# Antibody variants against a DUF6876 domain-containing protein

The target is a DUF6876 domain-containing protein from the Bacteroidota/Chlorobiota group.

Target sequence: MNSAKEIKDNLNLFTGTEHYYQHPFGIMYTDGIKFLADSCACYWLIDAVASWQYDEKVKQEEFQVYKLKVNEDKSAILNIEDGNYNIIQTQEIDFTDFPLEEIQLWFTNNVLYLPSEH

Starting antibody Fv, with VH and VL each numbered sequentially: VH: EVQLVQSGAEVKKPGASVKVSCKASGYTFTGHIIHWVRQAPGQGLEWIGYIAPHNGQTTYARKFQGRVTMTADTSTSTVYMELSSLRSEDTAVYYCARYSYEAPTPFAYWGQGTLVTVSS VL: DVQVTQSPSSLSASVGDRVTITCRSSQSLTFGGVVADLSWYLHKPGKAPQLLIYEATTLASGVPDRFSGSGSGTDFTLTISSLQPEDFATYYCQQTFSLPLTFGQGTKVEIK

Predicted complex (target, then binder):
Amino acid sequence: MNSAKEIKDNLNLFTGTEHYYQHPFGIMYTDGIKFLADSCACYWLIDAVASWQYDEKVKQEEFQVYKLKVNEDKSAILNIEDGNYNIIQTQEIDFTDFPLEEIQLWFTNNVLYLPSEH
Amino acid sequence: EVQLVQSGAEVKKPGASVKVSCKASGYTFTGHIIHWVRQAPGQGLEWIGYIAPHNGQTTYARKFQGRVTMTADTSTSTVYMELSSLRSEDTAVYYCARYSYEAPTPFAYWGQGTLVTVSS
Amino acid sequence: DVQVTQSPSSLSASVGDRVTITCRSSQSLTFGGVVADLSWYLHKPGKAPQLLIYEATTLASGVPDRFSGSGSGTDFTLTISSLQPEDFATYYCQQTFSLPLTFGQGTKVEIK
Repeated sequence: MNSAKEIKDNLNLFTGTEHYYQHPFGIMYTDGIKFLADSCACYWLIDAVASWQYDEKVKQEEFQVYKLKVNEDKSAILNIEDGNYNIIQTQEIDFTDFPLEEIQLWFTNNVLYLPSEH
Repeated sequence: EVQLVQSGAEVKKPGASVKVSCKASGYTFTGHIIHWVRQAPGQGLEWIGYIAPHNGQTTYARKFQGRVTMTADTSTSTVYMELSSLRSEDTAVYYCARYSYEAPTPFAYWGQGTLVTVSS
Repeated sequence: DVQVTQSPSSLSASVGDRVTITCRSSQSLTFGGVVADLSWYLHKPGKAPQLLIYEATTLASGVPDRFSGSGSGTDFTLTISSLQPEDFATYYCQQTFSLPLTFGQGTKVEIK
């Protein structure tokens, strides 16, 4: 079981990807995203991104930013932005064990990745 | 503990509809996608489709398009699968299944199954 | 659509035997040549399917190590190194590479 600090420190080591992973909804993700999902038990977050690609507003954006914020009561909000800081969709999460207070993910060219992997 | 508890067995006549429920507990309902799979007697497993509870998005296998409707009730953490225009070939055990925490896309968590029998 | 086909459709074996089941996909289940989106399940009458293997080779939590998976691309194998009485079941492969998700037709393993 990794602490939040250990997870954050290791996330910064992902500056590119050696492998791509396929999600059955037709999106891909990177080594950094796989590490995040394994470390935080958050494959549900990849599923969420994949399902949001069916939303008319979201799928029209070539560059998408996913910002997860976990509140003190363990509720969370996933905001989906265009590349200009405009929130275009929001997903409310009643409860999560996600171990970090926040995380930001980027989506471009059908690939979900960490900002550090850009 | 992740649990998916399905509604009880149903007996239906051809042409009717059936609505099977799947109540989720032990995890964040709106954070996970629920799939439906069936097995007819003497047959293999067959994927029907899925629902994403957070935005209501669904996708159905082509065979079921037009006859199946999946819905979610976030207030009760329950998904429903309704199959209409039933035929004898729809006799099967119907399962709901959820994505594993540990691995992408495999179904590690299943409901106990619901037998739907279609007979005249 | 991606199809997966199992062989054999049934087999009989004794306790202690090594059992091998194959699964062939109509197209590659590997993106980038590394991880294959192929899973194996055990299914007994009256029970829900049980996940055994995912990503072709990774053993699911709580599954005994007599089960192993191998293969890549289009050809995959489930091996039971020493068959036990509780292994009487039907086994299914499943591709999770793309929608629609598809299962093999099943392999029934019968104890002699």

All structures and effects described here are computed predictions, and none has been checked by experiment.

## CDR-H3 and its neighboring loops

The first variant is VH A52L + VL S98G. VH Ala52, in CDR-H2, only grazes target Ser51, and VL Ser98, in CDR-L3, just reaches target Pro24. The variant is predicted to bind much more weakly than the starting design, and no reliable complex emerges. Leucine may crowd a small space, or glycine may loosen its loop, but the two effects cannot be separated.

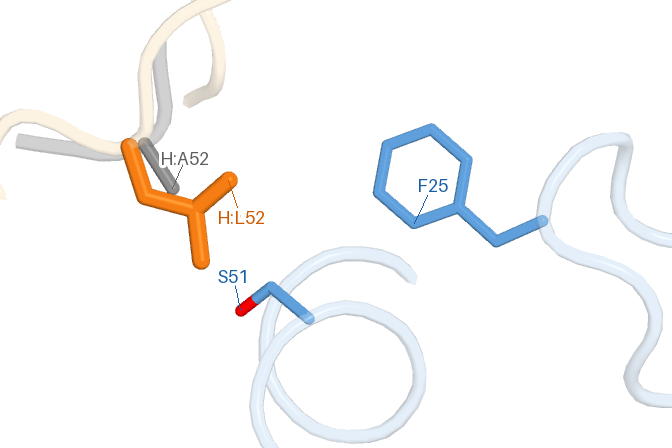
VH A52L, with the old side chain in gray, the new one in orange, and target Phe25 and Ser51 in blue. These views use one predicted model apiece and draw its polar contacts as dashes; the text counts only contacts that most of the models share.

VH P104S replaces a CDR-H3 proline that rests against Tyr43 in a target helix. This change is expected to reduce affinity greatly, and the model cannot place the antibody with confidence. Serine probably gives up both a nonpolar surface for the aromatic ring and the restraint that proline imposes on the loop.

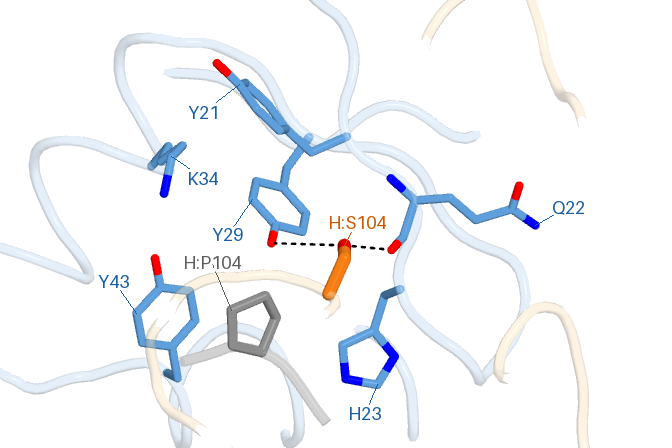
VH P104S, shown with target residues including Tyr29, Lys34 and Tyr43.

In VH E102W + VL L99A, the VH glutamate lies at the edge of target Tyr43, while the VL leucine covers target Pro24 and Phe25 and shares a backbone hydrogen bond with that proline. The result is a far poorer predicted binder, with no dependable binding mode. Alanine would remove most of the leucine's hydrophobic contact, and tryptophan may be too large, so either could be responsible.

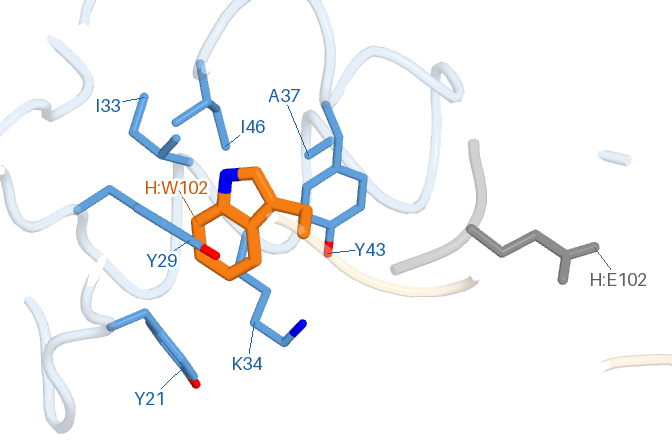
VH E102W among target residues including Tyr29, Lys34 and Tyr43.

VH Y99F + VH E102H alters two CDR-H3 residues in marginal contact with target Asp47 and Tyr43, respectively. By the model, this variant is much less likely to bind. Its placement is uncertain, and such slight original contacts do not explain the loss. The tyrosine hydroxyl or the glutamate charge may help to shape the loop.

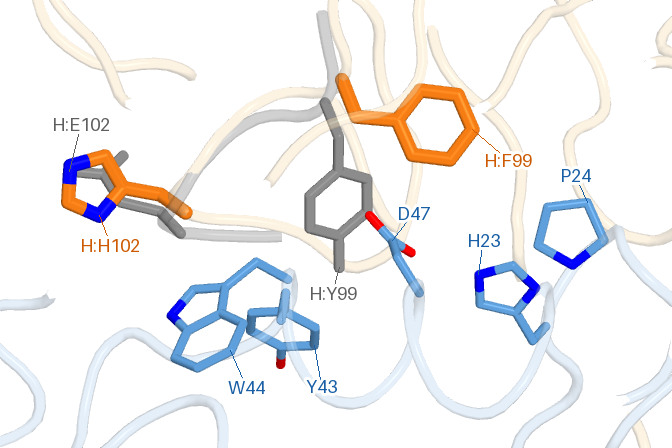
VH Y99F + VH E102H, with target residues including Tyr43, Trp44 and Asp47.

Next comes VH T105F + VL F97R. VH Thr105 touches target Pro24, and VL Phe97 lies against target Gln22, to which its backbone makes a hydrogen bond. The pair is expected to hurt severely, so the starting design remains the best design so far. Without a trustworthy complex, crowding by the new phenylalanine and loss of the old aromatic contact are both plausible causes.

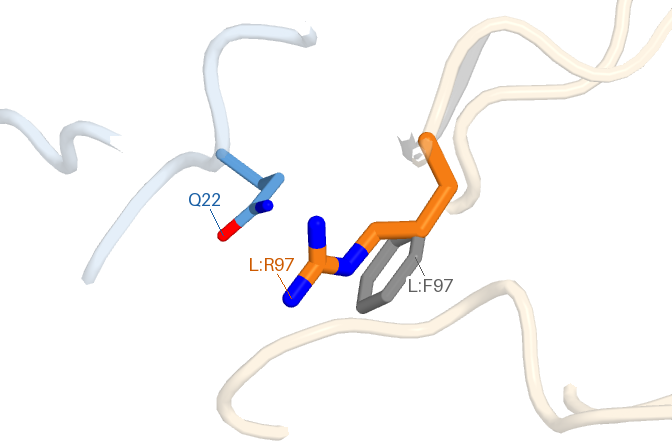
VL F97R beside target Gln22.

## The VH loops around target Trp44 and Trp52

VH G31Q adds a side chain in CDR-H1, where glycine scarcely reaches target Trp44 and Gln91. The variant is predicted to bind much more tightly. VH Gln31 now lies against target Trp44, probably covering indole surface that glycine leaves exposed. This becomes the best design so far, and the change is carried forward.

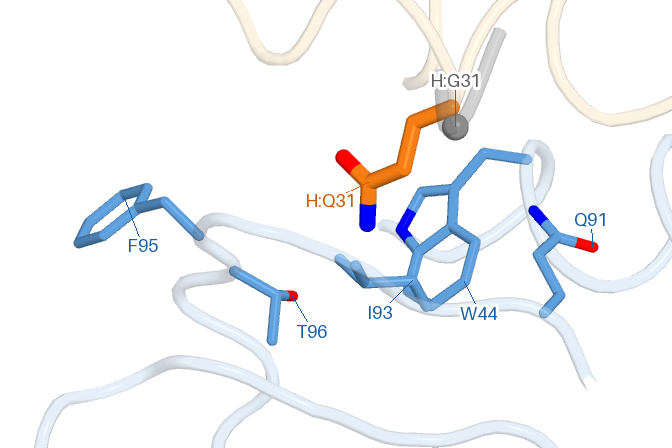
VH G31Q with target Trp44, Gln91, Ile93, Phe95 and Thr96.

On that background, VH H54S replaces a CDR-H2 histidine that hydrogen-bonds to target Ser51 and contacts target Trp52 and Gln91. A large reduction in affinity is expected. Serine keeps only the Gln91 contact. The site appears to need the reach of the imidazole ring, which offers a polar group and a flat packing surface together.

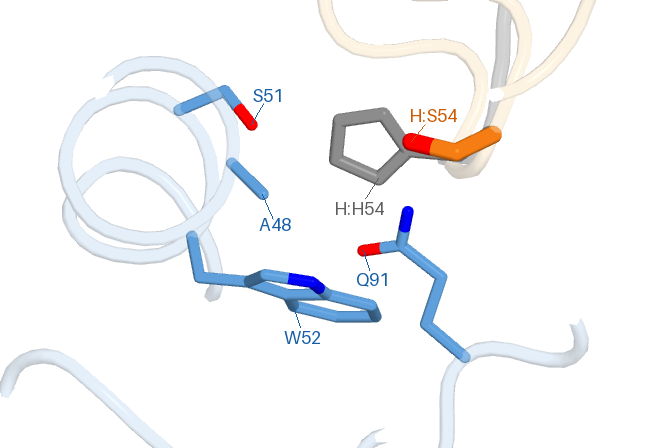
VH H54S with target Ala48, Ser51, Trp52 and Gln91.

VH N55D + VL L99P changes the asparagine beside target Trp52 and the leucine over target Pro24 and Phe25. This is a much poorer predicted binder than the best design so far, and its complex is ill defined. Proline lacks a backbone NH and could disturb the hydrogen bond to target Pro24, while aspartate puts a charge against an aromatic surface. Neither effect is isolated.

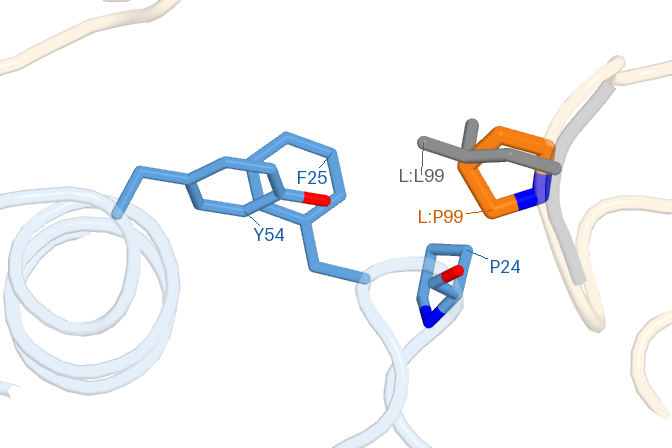
VL L99P with target Pro24, Phe25 and Tyr54.

VH H32W + VH P104W enlarges two residues that sit against target Trp44 and Tyr43, respectively. Binding is predicted to be far weaker. Each tryptophan keeps its predecessor's partner, but VH Tyr99 loses the contact it has with target Asp47 in the best design so far, and VH Thr105 leaves target Pro24. The added bulk seems to displace neighboring parts of CDR-H3.

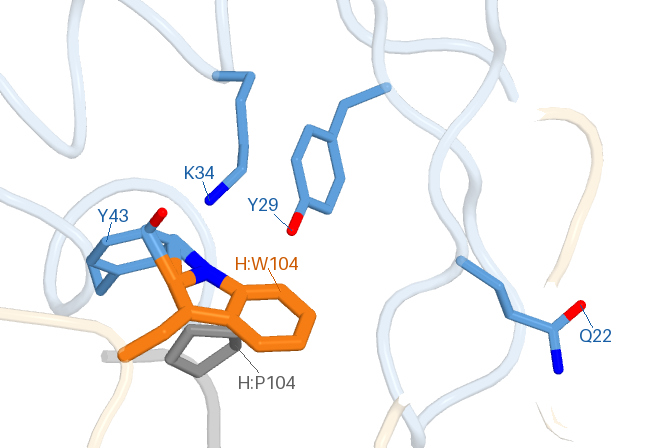
VH P104W with target Gln22, Tyr29, Lys34 and Tyr43.

VH N55W + VH Y99K replaces the asparagine on target Trp52 and the tyrosine on target Asp47. Together the changes are expected to hurt greatly, and the model finds no convincing arrangement. An aromatic stack and a salt bridge might seem available, but both need suitable geometry, which one or both new side chains may lack.

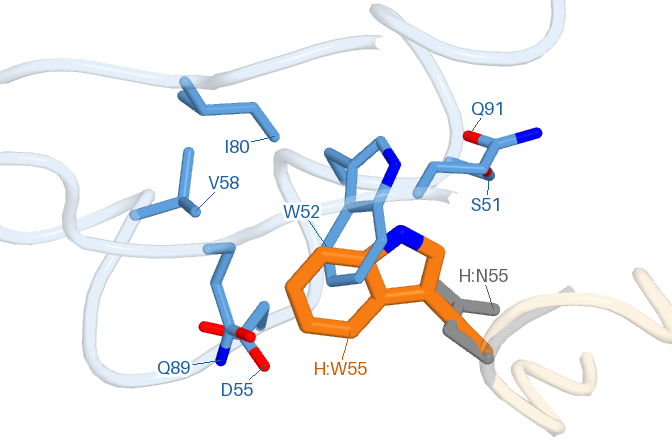
VH N55W among target residues including Ser51, Trp52 and Asp55.

VH Q31G + VL F97R removes the glutamine on target Trp44 and the phenylalanine on target Gln22. The model rates this variant much less likely to bind and leaves its orientation unresolved. Undoing the favorable VH G31Q presumably contributes. Arginine at VL 97 is also suspect, since neither variant carrying it yields a reliable complex.

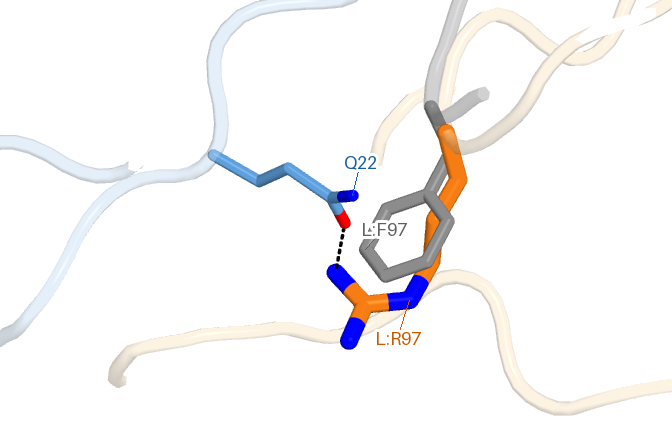
VL F97R and target Gln22.

## CDR-L1 near target Gln22

VL D37N turns an acid into an amide at a CDR-L1 position that only brushes target Gln22. The change is expected to enhance affinity and joins VH G31Q in the best design so far. Asparagine touches Gln22 just as lightly, so direct contacts do not explain the gain. A neutral group may be easier to shield from water on binding.

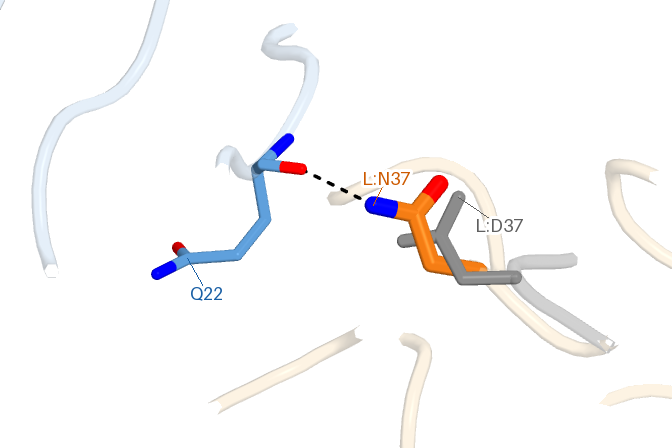
VL D37N next to target Gln22.

VH A52S + VL N37Q adds a hydroxyl to the alanine near target Ser51 and lengthens the amide near target Gln22. The variant is predicted to bind much more weakly. VL Gln37 makes fuller contact with target Gln22, VH Ser52 grazes target Trp44, and VH Tyr99 shifts from target Asp47 to Pro24. Meanwhile, VH His54 loses its hydrogen bond to target Ser51, and VH Asn55 leaves target Trp52. These losses probably outweigh the new contacts, though either change could cause the rearrangement.

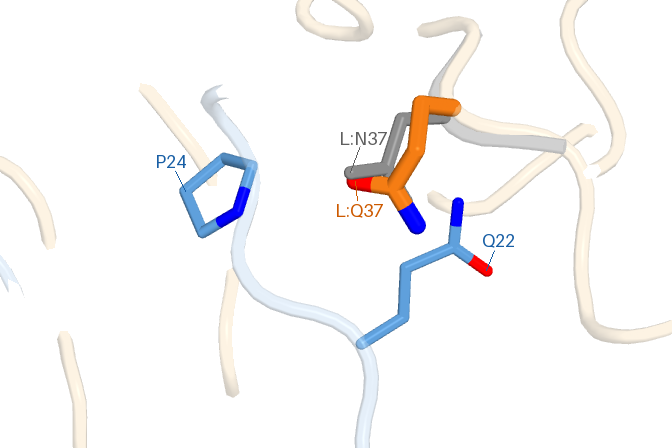
VL N37Q with target Gln22 and Pro24.

## CDR-H2 and CDR-H3 along the target's helical surface

VH Q57I + VH Y101E changes a CDR-H2 glutamine resting on target Tyr54 and a CDR-H3 tyrosine that skims target Ala41, Cys42 and Tyr43. The result is a better predicted binder, and both changes are kept. VH Ile57 contacts target Tyr54 and Asp55, while VH Glu101 meets target Ala41 and forms a backbone-to-backbone hydrogen bond with target Tyr43. Elsewhere, VH His35 reaches target Phe25, and VH Asn55 gains a hydrogen bond to target Ser51. The loops appear to seat more closely, although neither change can take the credit alone.

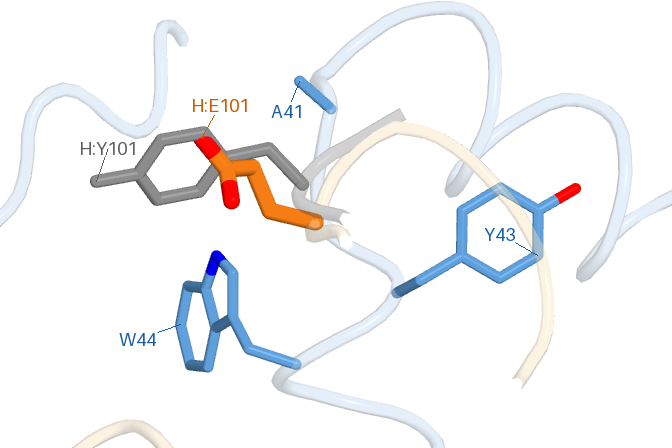
VH Y101E with target Ala41, Tyr43 and Trp44.

VH I57T puts a smaller, polar residue in place of the isoleucine on target Tyr54 and Asp55. Predicted affinity is essentially unchanged, and isoleucine stays. Threonine retains only the Tyr54 contact, which suggests that reaching Asp55 adds little.

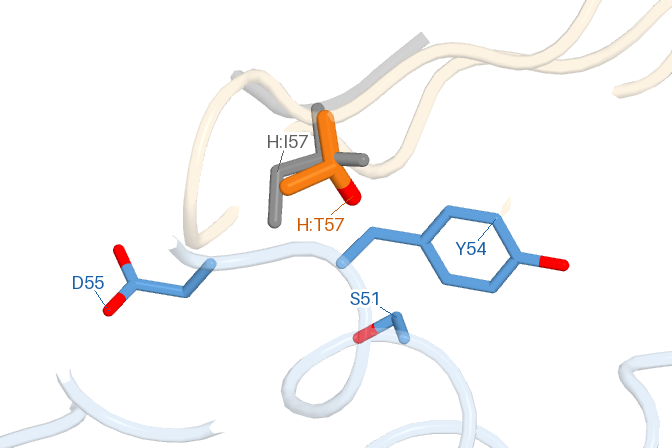
VH I57T with target Ser51, Tyr54 and Asp55.

VH I57V trims one carbon from the same isoleucine on target Tyr54 and Asp55. This is expected neither to help nor to hurt, and isoleucine again stays. Valine also touches only Tyr54, so the position seems to accept either a polar or a nonpolar β-branched side chain.

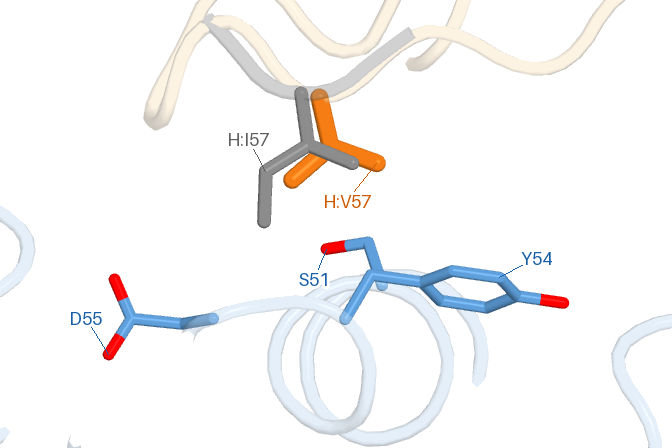
VH I57V with target Ser51, Tyr54 and Asp55.

## The interface as a whole

The best design overall carries VH G31Q + VH Q57I + VH Y101E + VL D37N. Its complex is modelled with confidence, and it is predicted to bind much more tightly than the starting design.

Final sequence: VH: EVQLVQSGAEVKKPGASVKVSCKASGYTFTQHIIHWVRQAPGQGLEWIGYIAPHNGITTYARKFQGRVTMTADTSTSTVYMELSSLRSEDTAVYYCARYSEEAPTPFAYWGQGTLVTVSS VL: DVQVTQSPSSLSASVGDRVTITCRSSQSLTFGGVVANLSWYLHKPGKAPQLLIYEATTLASGVPDRFSGSGSGTDFTLTISSLQPEDFATYYCQQTFSLPLTFGQGTKVEIK

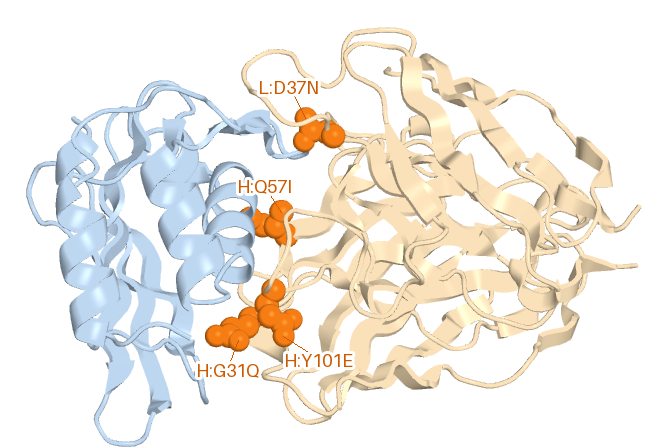
The final complex, with the target in pale blue, the antibody in pale orange and the side chains that differ from the start as orange spheres.

The predictions favor a binder that fits closely against the aromatic residues of the target's helical surface. Single changes give the clearest evidence: glutamine at VH 31 to cover target Trp44, histidine at VH 54 to engage target Ser51 and Trp52, and proline at VH 104 against target Tyr43. In the final complex, VH Gln31 also hydrogen-bonds to target Thr96. At VL 37, neutral asparagine is preferred to aspartate.

Paired changes give less certain support to alanine at VH 52, asparagine at VH 55, tyrosine at VH 99 and glutamate at VH 101. They also favor keeping hydrophobic VL Leu99 over target Pro24 and Phe25, and aromatic VL Phe97 on target Gln22. VH 57 accepts isoleucine, valine or threonine about equally. The salt bridge from VL Glu55 to target Lys34 is present in both the starting and final designs, but no variant tests its value.

The predictions argue against shrinking the side chains that carry these contacts, and against forcing larger aromatic rings into the VH loops, since every variant with a new tryptophan is a much poorer predicted binder. An added contact appears to help only when the neighboring contacts survive.